Q: The target is the alternate signal-mediated exported protein from Georgenia muralis.

Target sequence: MGTESWEDESPDAVDPDWDPATDKLVPGDTVTLTVPVAVTAVGKNLAGRIHLDRMAFDTAGFGPNFTVAYDVAPAPEAGVIDEADGSVSFLRDDMIDDEIDATGTVTFALSSAASLDEAESATALLSNAKFVTTQLRPTQP

Starting nanobody: QVQLVESGGGLVQAEGSLRLSCLVSGDHLFRLPMGWYRQAPGKQREFVARIRIRGGTNYADSVRGRFTISKDNSKKTLYLQMGSLQPEDTAVYYCRLLTYPDYWGQGTQVTVSS

Modelled complex:
Amino acid sequence: MGTESWEDESPDAVDPDWDPATDKLVPGDTVTLTVPVAVTAVGKNLAGRIHLDRMAFDTAGFGPNFTVAYDVAPAPEAGVIDEADGSVSFLRDDMIDDEIDATGTVTFALSSAASLDEAESATALLSNAKFVTTQLRPTQP
Amino acid sequence: QVQLVESGGGLVQAEGSLRLSCLVSGDHLFRLPMGWYRQAPGKQREFVARIRIRGGTNYADSVRGRFTISKDNSKKTLYLQMGSLQPEDTAVYYCRLLTYPDYWGQGTQVTVSS
Repeated sequence: MGTESWEDESPDAVDPDWDPATDKLVPGDTVTLTVPVAVTAVGKNLAGRIHLDRMAFDTAGFGPNFTVAYDVAPAPEAGVIDEADGSVSFLRDDMIDDEIDATGTVTFALSSAASLDEAESATALLSNAKFVTTQLRPTQP
Repeated sequence: QVQLVESGGGLVQAEGSLRLSCLVSGDHLFRLPMGWYRQAPGKQREFVARIRIRGGTNYADSVRGRFTISKDNSKKTLYLQMGSLQPEDTAVYYCRLLTYPDYWGQGTQVTVSS
């Protein structure tokens, strides 16, 4: 197991382990990915946002039966801003250290109304989950 | 398919308490992050509180210590317990599912009289 873990959080799951190499979603499944995130920020006035790479999911044509959610939980001392959308924003000048440690969480929920074809397509999307950092410039208040 | 229905709004005296509920209609969505937002007349909708995937909570500074967000997974219901209410808390309160796609309720009115 590298730096990530997968859990089957489906209501009827008896085994909470999920193996992304072998397990496949079926209608009604919910699975959660947990991954440690560490971002090194060097540079005066650097600002950034840690978030799920939504381009990989937006371009995959989400159907109404497949729902994705994420959040980033920073370590308590990080000096960052918890955004309402689940992302974390930072300004280098507000950070104590050059590094932000956080836990990224992604949940994938497949409706019981989904078809088996949709479940197969959704299974293929699980590997697209990754957290990225986007550089930002602060805006004035 | 997915519906969020708020209830529990009403008229309350300053320093009073109120509990809002948001019933989630849809399968398996109770594990997903949710939040409360509010919009006073003539103002932009603002964040109030949210609950993370793993149960951690965040609050706007204006409500920290007075409001408590919680979720009852067995009832598929999100709650906002509001205490020490002030006239500036008067707004339409909205429940939101913080997902792709996101979903909003229709809102419930809270009015705090002096």

A: All structures and binding outcomes here are computed predictions, not measurements.

Q: Numbering each chain sequentially, the binder's Y103 in CDR3 only grazes target P64. Can I order Y103G without worrying about losing binding?

A: No, predicted binding drops sharply, and no reliable bound arrangement emerges. So small a contact doesn't explain that; the tyrosine may support CDR3's shape, which flexible glycine could loosen.

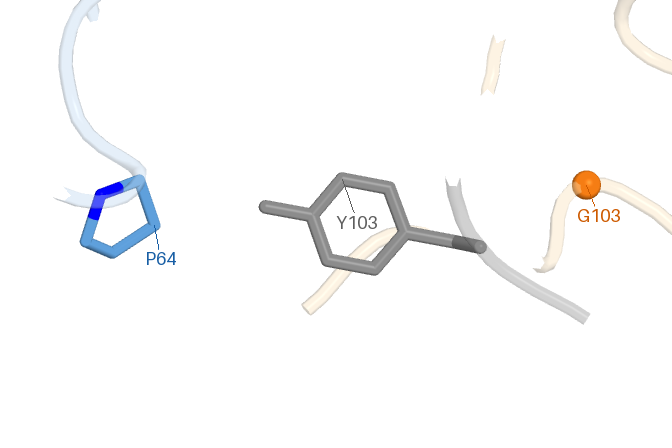
Y103G near target P64, with the old side chain gray, the new one orange and target residues blue. Throughout, dashed lines are the polar contacts of just the one model drawn; only those that persist from model to model count as bonds in the text.

Q: In CDR2, I53 rests against target A69, Y70, D71 and T105, with a backbone hydrogen bond to D71. How would binding shift with I53Y?

A: It would likely weaken. The tyrosine gives up those contacts for target E9 and T107, and binder R31 loses E9. The ring is probably too bulky for isoleucine's place.

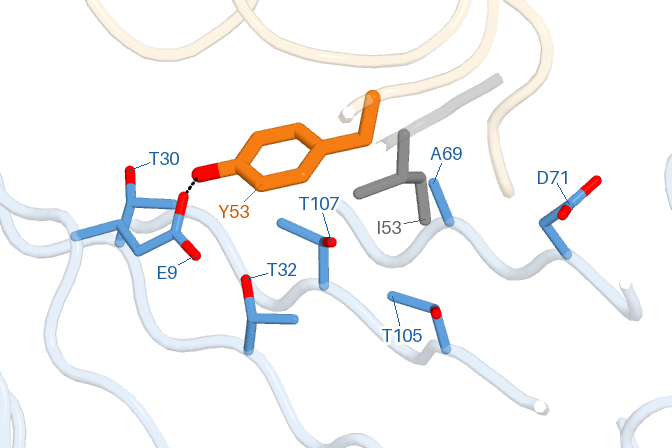
I53Y with target E9, A69, D71, T105 and T107.

Q: P33 in CDR1 touches target A69. Y100 in CDR3 lies against target R54 and pairs backbones with V68. Is P33Y with Y100Q an improvement?

A: No, it's a large predicted step backward, with no dependable docking. Either mutation could be responsible.

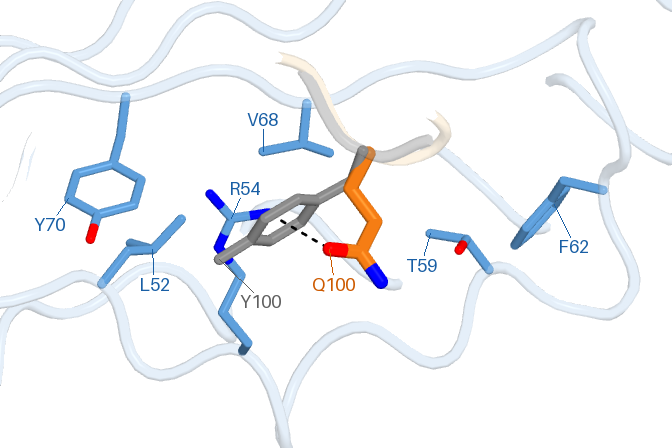
Y100Q with target L52, R54, F62, V68 and Y70.

Q: R52 in CDR2 forms salt bridges with target D71 and D82 and a hydrogen bond to V72's backbone. Does R52L reduce affinity?

A: Yes, predicted affinity decreases. Leucine merely touches D71, and binder R50 also loses its salt bridge to D82. This acidic patch seems poorly served by a hydrocarbon side chain.

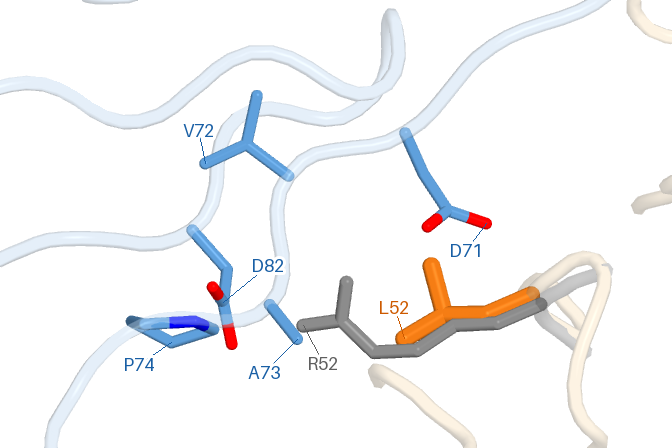
R52L with target D71, V72 and D82.

Q: Can I safely order Y100N, replacing the ring that lies on target R54?

A: No, binding likely drops. Asparagine still touches that arginine, but the backbone bond to target V68 disappears. A short, polar side chain may seat the loop less well.

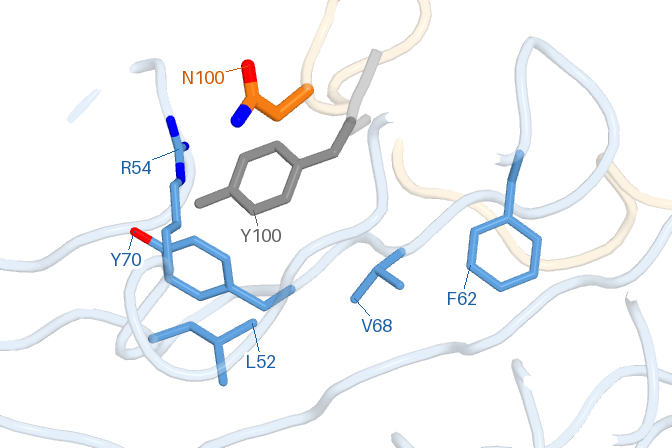
Y100N with target R54, V68 and Y70.

Q: The binder's own R54, in CDR2, forms salt bridges with target E7 and E9 and hydrogen-bonds to T34. What happens with R54K plus P33W, replacing the proline on target A69?

A: Binding would likely weaken. Tryptophan lies against target A84, D85 and G86 instead, lysine only brushes T105, and binder I53 lets go of D71. The large ring may displace CDR2, though this mutant can't separate the two effects.

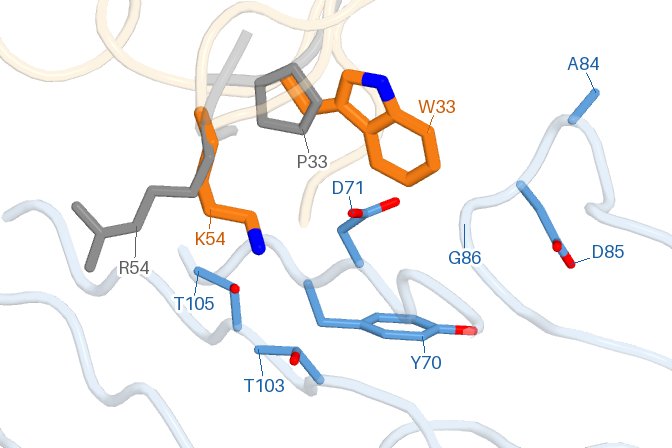
P33W and R54K with target D71, A84, D85, G86 and T105.

Q: Y100 meets target R54 and V68. Is Y100L an improvement over the starting design?

A: Yes, a predicted improvement, and it becomes the current lead. Leucine keeps both contacts and adds target Y70, although binder I53 loses its backbone bond to D71. Compact and nonpolar, it probably fits this partly hydrophobic spot better than tyrosine or asparagine.

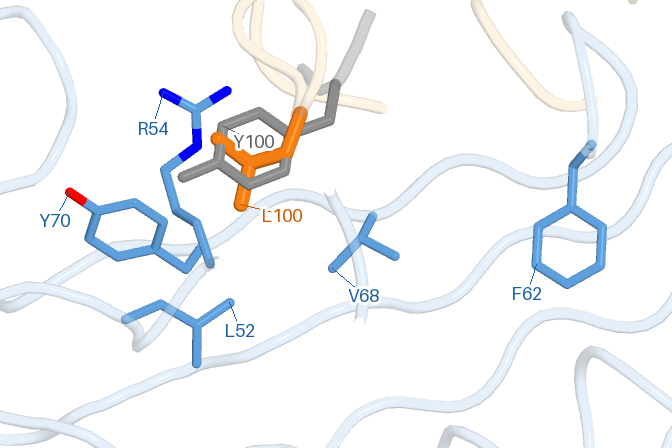
Y100L with target R54, V68 and Y70.

Q: D27 in CDR1 initially hydrogen-bonds to target S111 and S112, but has no stable partner in the current lead. Does D27N reduce affinity?

A: No, predicted affinity increases, so the current lead now carries D27N and Y100L. Asparagine hydrogen-bonds to target T67, and binder R31 gains target T32 and T107, while binder H28 loses contacts. A neutral amide may help CDR1 settle against this acidic protein.

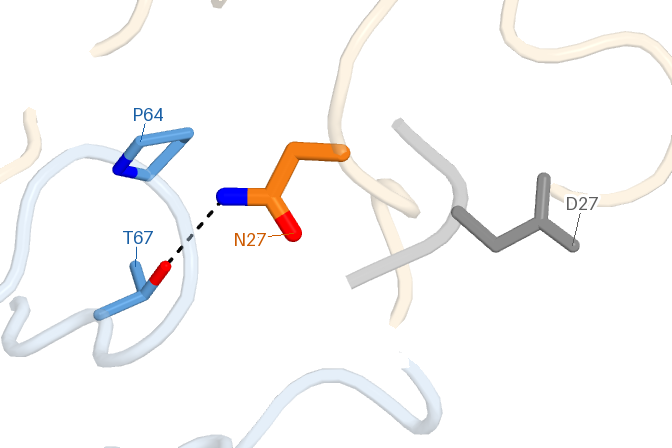
D27N near target P64 and T67, with the old binder laid onto the new pose.

Q: H28 now only skims target T30 and A109. Can I order H28L without risking binding?

A: No, binding likely drops. Leucine settles on T30, but binder N27 loses target T67, and binder R31 and R54 lose target T32. The new contact may pull the loop away from more useful ones.

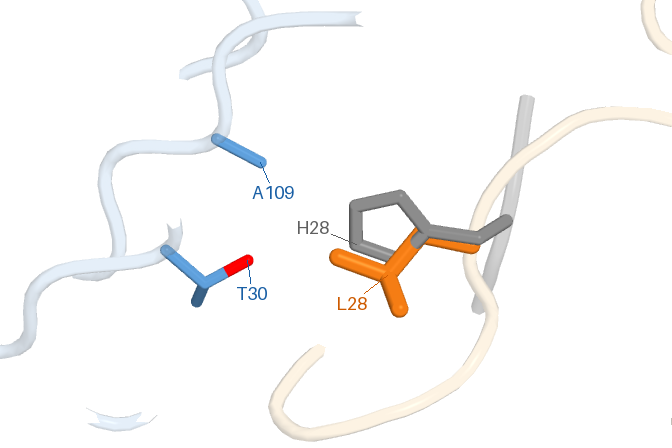
H28L with target T30 and A109.

Q: N27 bonds to target T67. R31 forms a salt bridge with target E9, touches T32 and bonds through its backbone to T107. How would N27D with R31Y shift binding?

A: It would likely weaken. Aspartate finds no lasting partner, and tyrosine just grazes target T30. Undoing D27N plausibly costs something, so the lost salt bridge can't take all the blame.

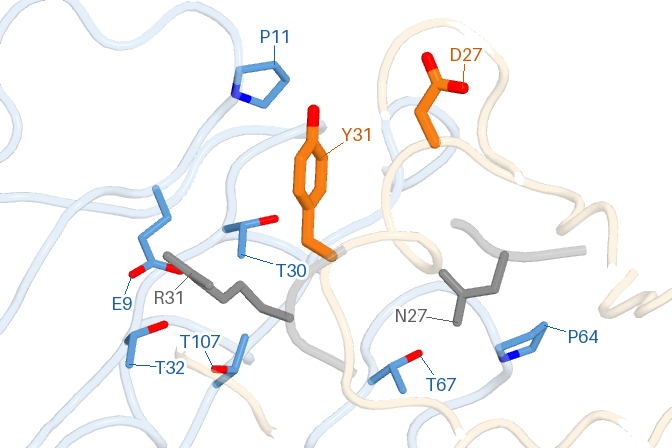
N27D and R31Y with target E9, T30, T32, T67 and T107.

Q: L32 in CDR1 sits against target T67 and T107. Is L32Y an improvement over the current lead?

A: No, it's a large predicted step backward. Tyrosine keeps both and adds target A69, but binder N27 loses its hydrogen bond, and binder R31 no longer rests on target T32 or T107. The ring probably crowds the loop out of position.

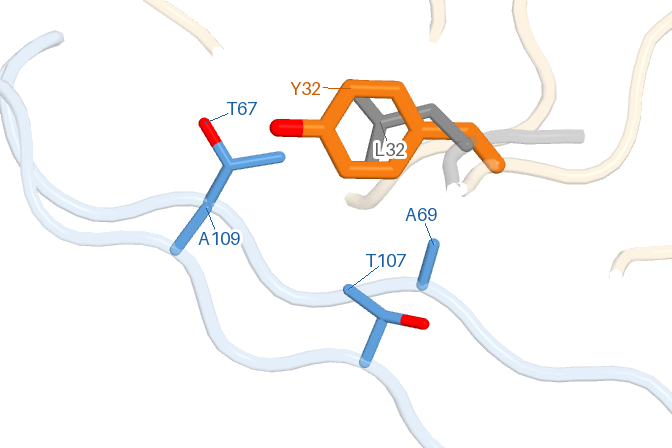
L32Y with target T67, A69 and T107.

Q: H28 has only its faint contacts with target T30 and A109, while binder R54 pairs with target E7 and E9 and hydrogen-bonds to T32 and T34. Does H28E with R54K reduce affinity?

A: No, predicted affinity increases, and both join the current lead. Glutamate makes no consistent contact. Lysine keeps both salt bridges and the T32 bond, loses T34 and adds T105. Binder R31 gains target T30, and binder R52 gains a salt bridge to D71. Neither mutation can be credited alone, but lysine's ability to bridge here suggests that P33W contributes to the earlier pair's loss.

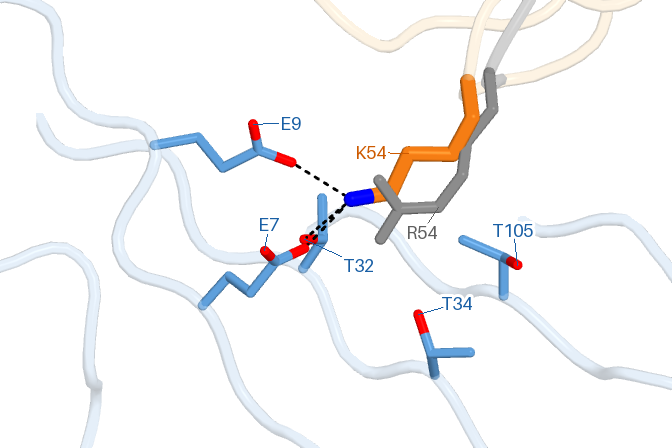
R54K with target E7, E9, T32, T34 and T105.

Q: R52 now bridges target D71 and D82, bonds to V72's backbone and touches A73. Can I order R52H without worrying?

A: No, binding likely drops steeply. Histidine touches D71 and A73 but makes none of the polar bonds, and the binder shifts, losing CDR1 contacts. It is probably too short and too seldom charged.

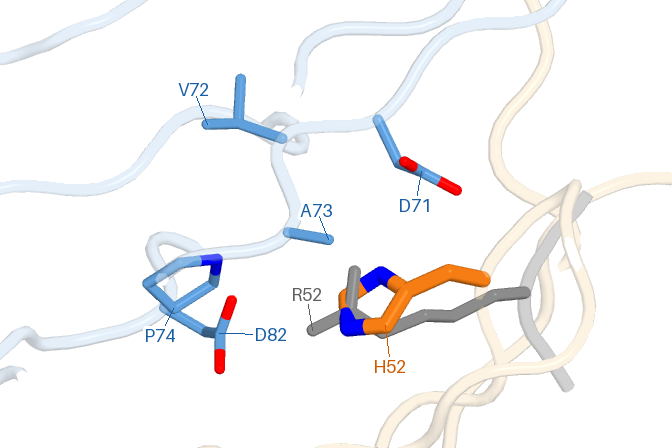
R52H with target D71, V72, A73 and D82.

Q: With R52 holding both target aspartates in the current lead, how would R52L shift binding this time?

A: It would likely weaken again. Leucine keeps only a contact with target D71. Binder R50 picks up backbone bonds to target V72 and G86, which may soften the loss.

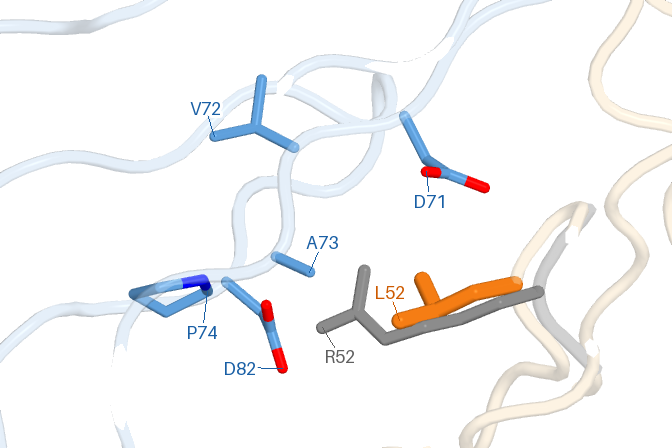
R52L in the current lead, with target D71, V72 and D82.

Q: R52K keeps a positive charge beside target D71 and D82. Is it an improvement?

A: No, it's a large predicted step backward. Lysine bridges D82 and touches D71, but loses the D71 salt bridge and the V72 bond. Arginine's broad guanidinium group seems necessary to hold all three. The contacts don't explain why lysine fares worse than leucine.

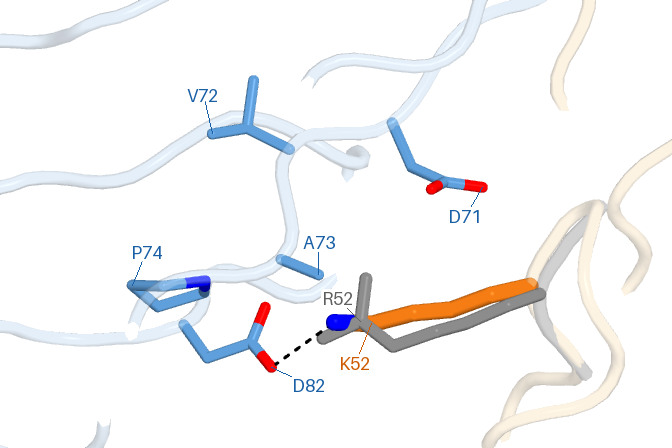
R52K with target D71, V72 and D82.

Q: Which design is best overall?

A: The one with D27N, H28E, R54K and Y100L. It is predicted to bind far better than the start, with a confidently modelled interface.

Final sequence: QVQLVESGGGLVQAEGSLRLSCLVSGNELFRLPMGWYRQAPGKQREFVARIRIKGGTNYADSVRGRFTISKDNSKKTLYLQMGSLQPEDTAVYYCRLLTLPDYWGQGTQVTVSS

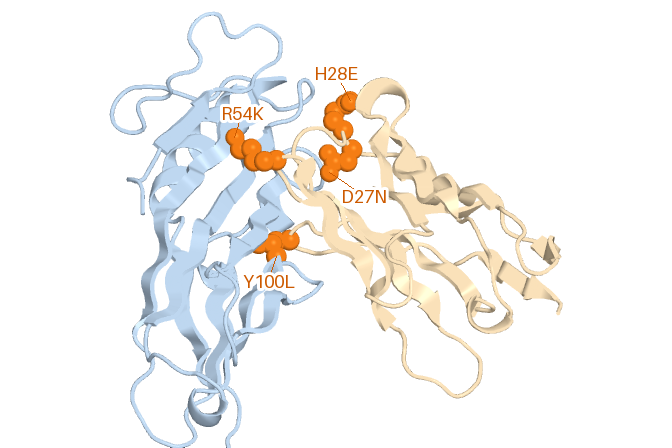
The final complex, with the target pale blue, the binder pale orange and the mutated side chains as orange spheres.

Q: What does this target want from a binder?

A: The predictions favor positive charges facing its acidic patches: arginine specifically at 52 for target D71 and D82, supported by R50, with R31 for target E9 and K54 for target E7 and E9. Along the target's strands, they favor compact nonpolar side chains: L32 on T67 and T107, I53 on Y70 and T105, and L100 on R54 and Y70, with its backbone bonded to V68. Neutral asparagine at 27 suits target T67.

They disfavor tyrosine at 32 or 53, leucine at 28, asparagine at 100 and glycine at 103. Large rings at 31 and 33 also look risky, though they appear only in double mutants. A new contact is a poor trade when it costs neighboring residues theirs.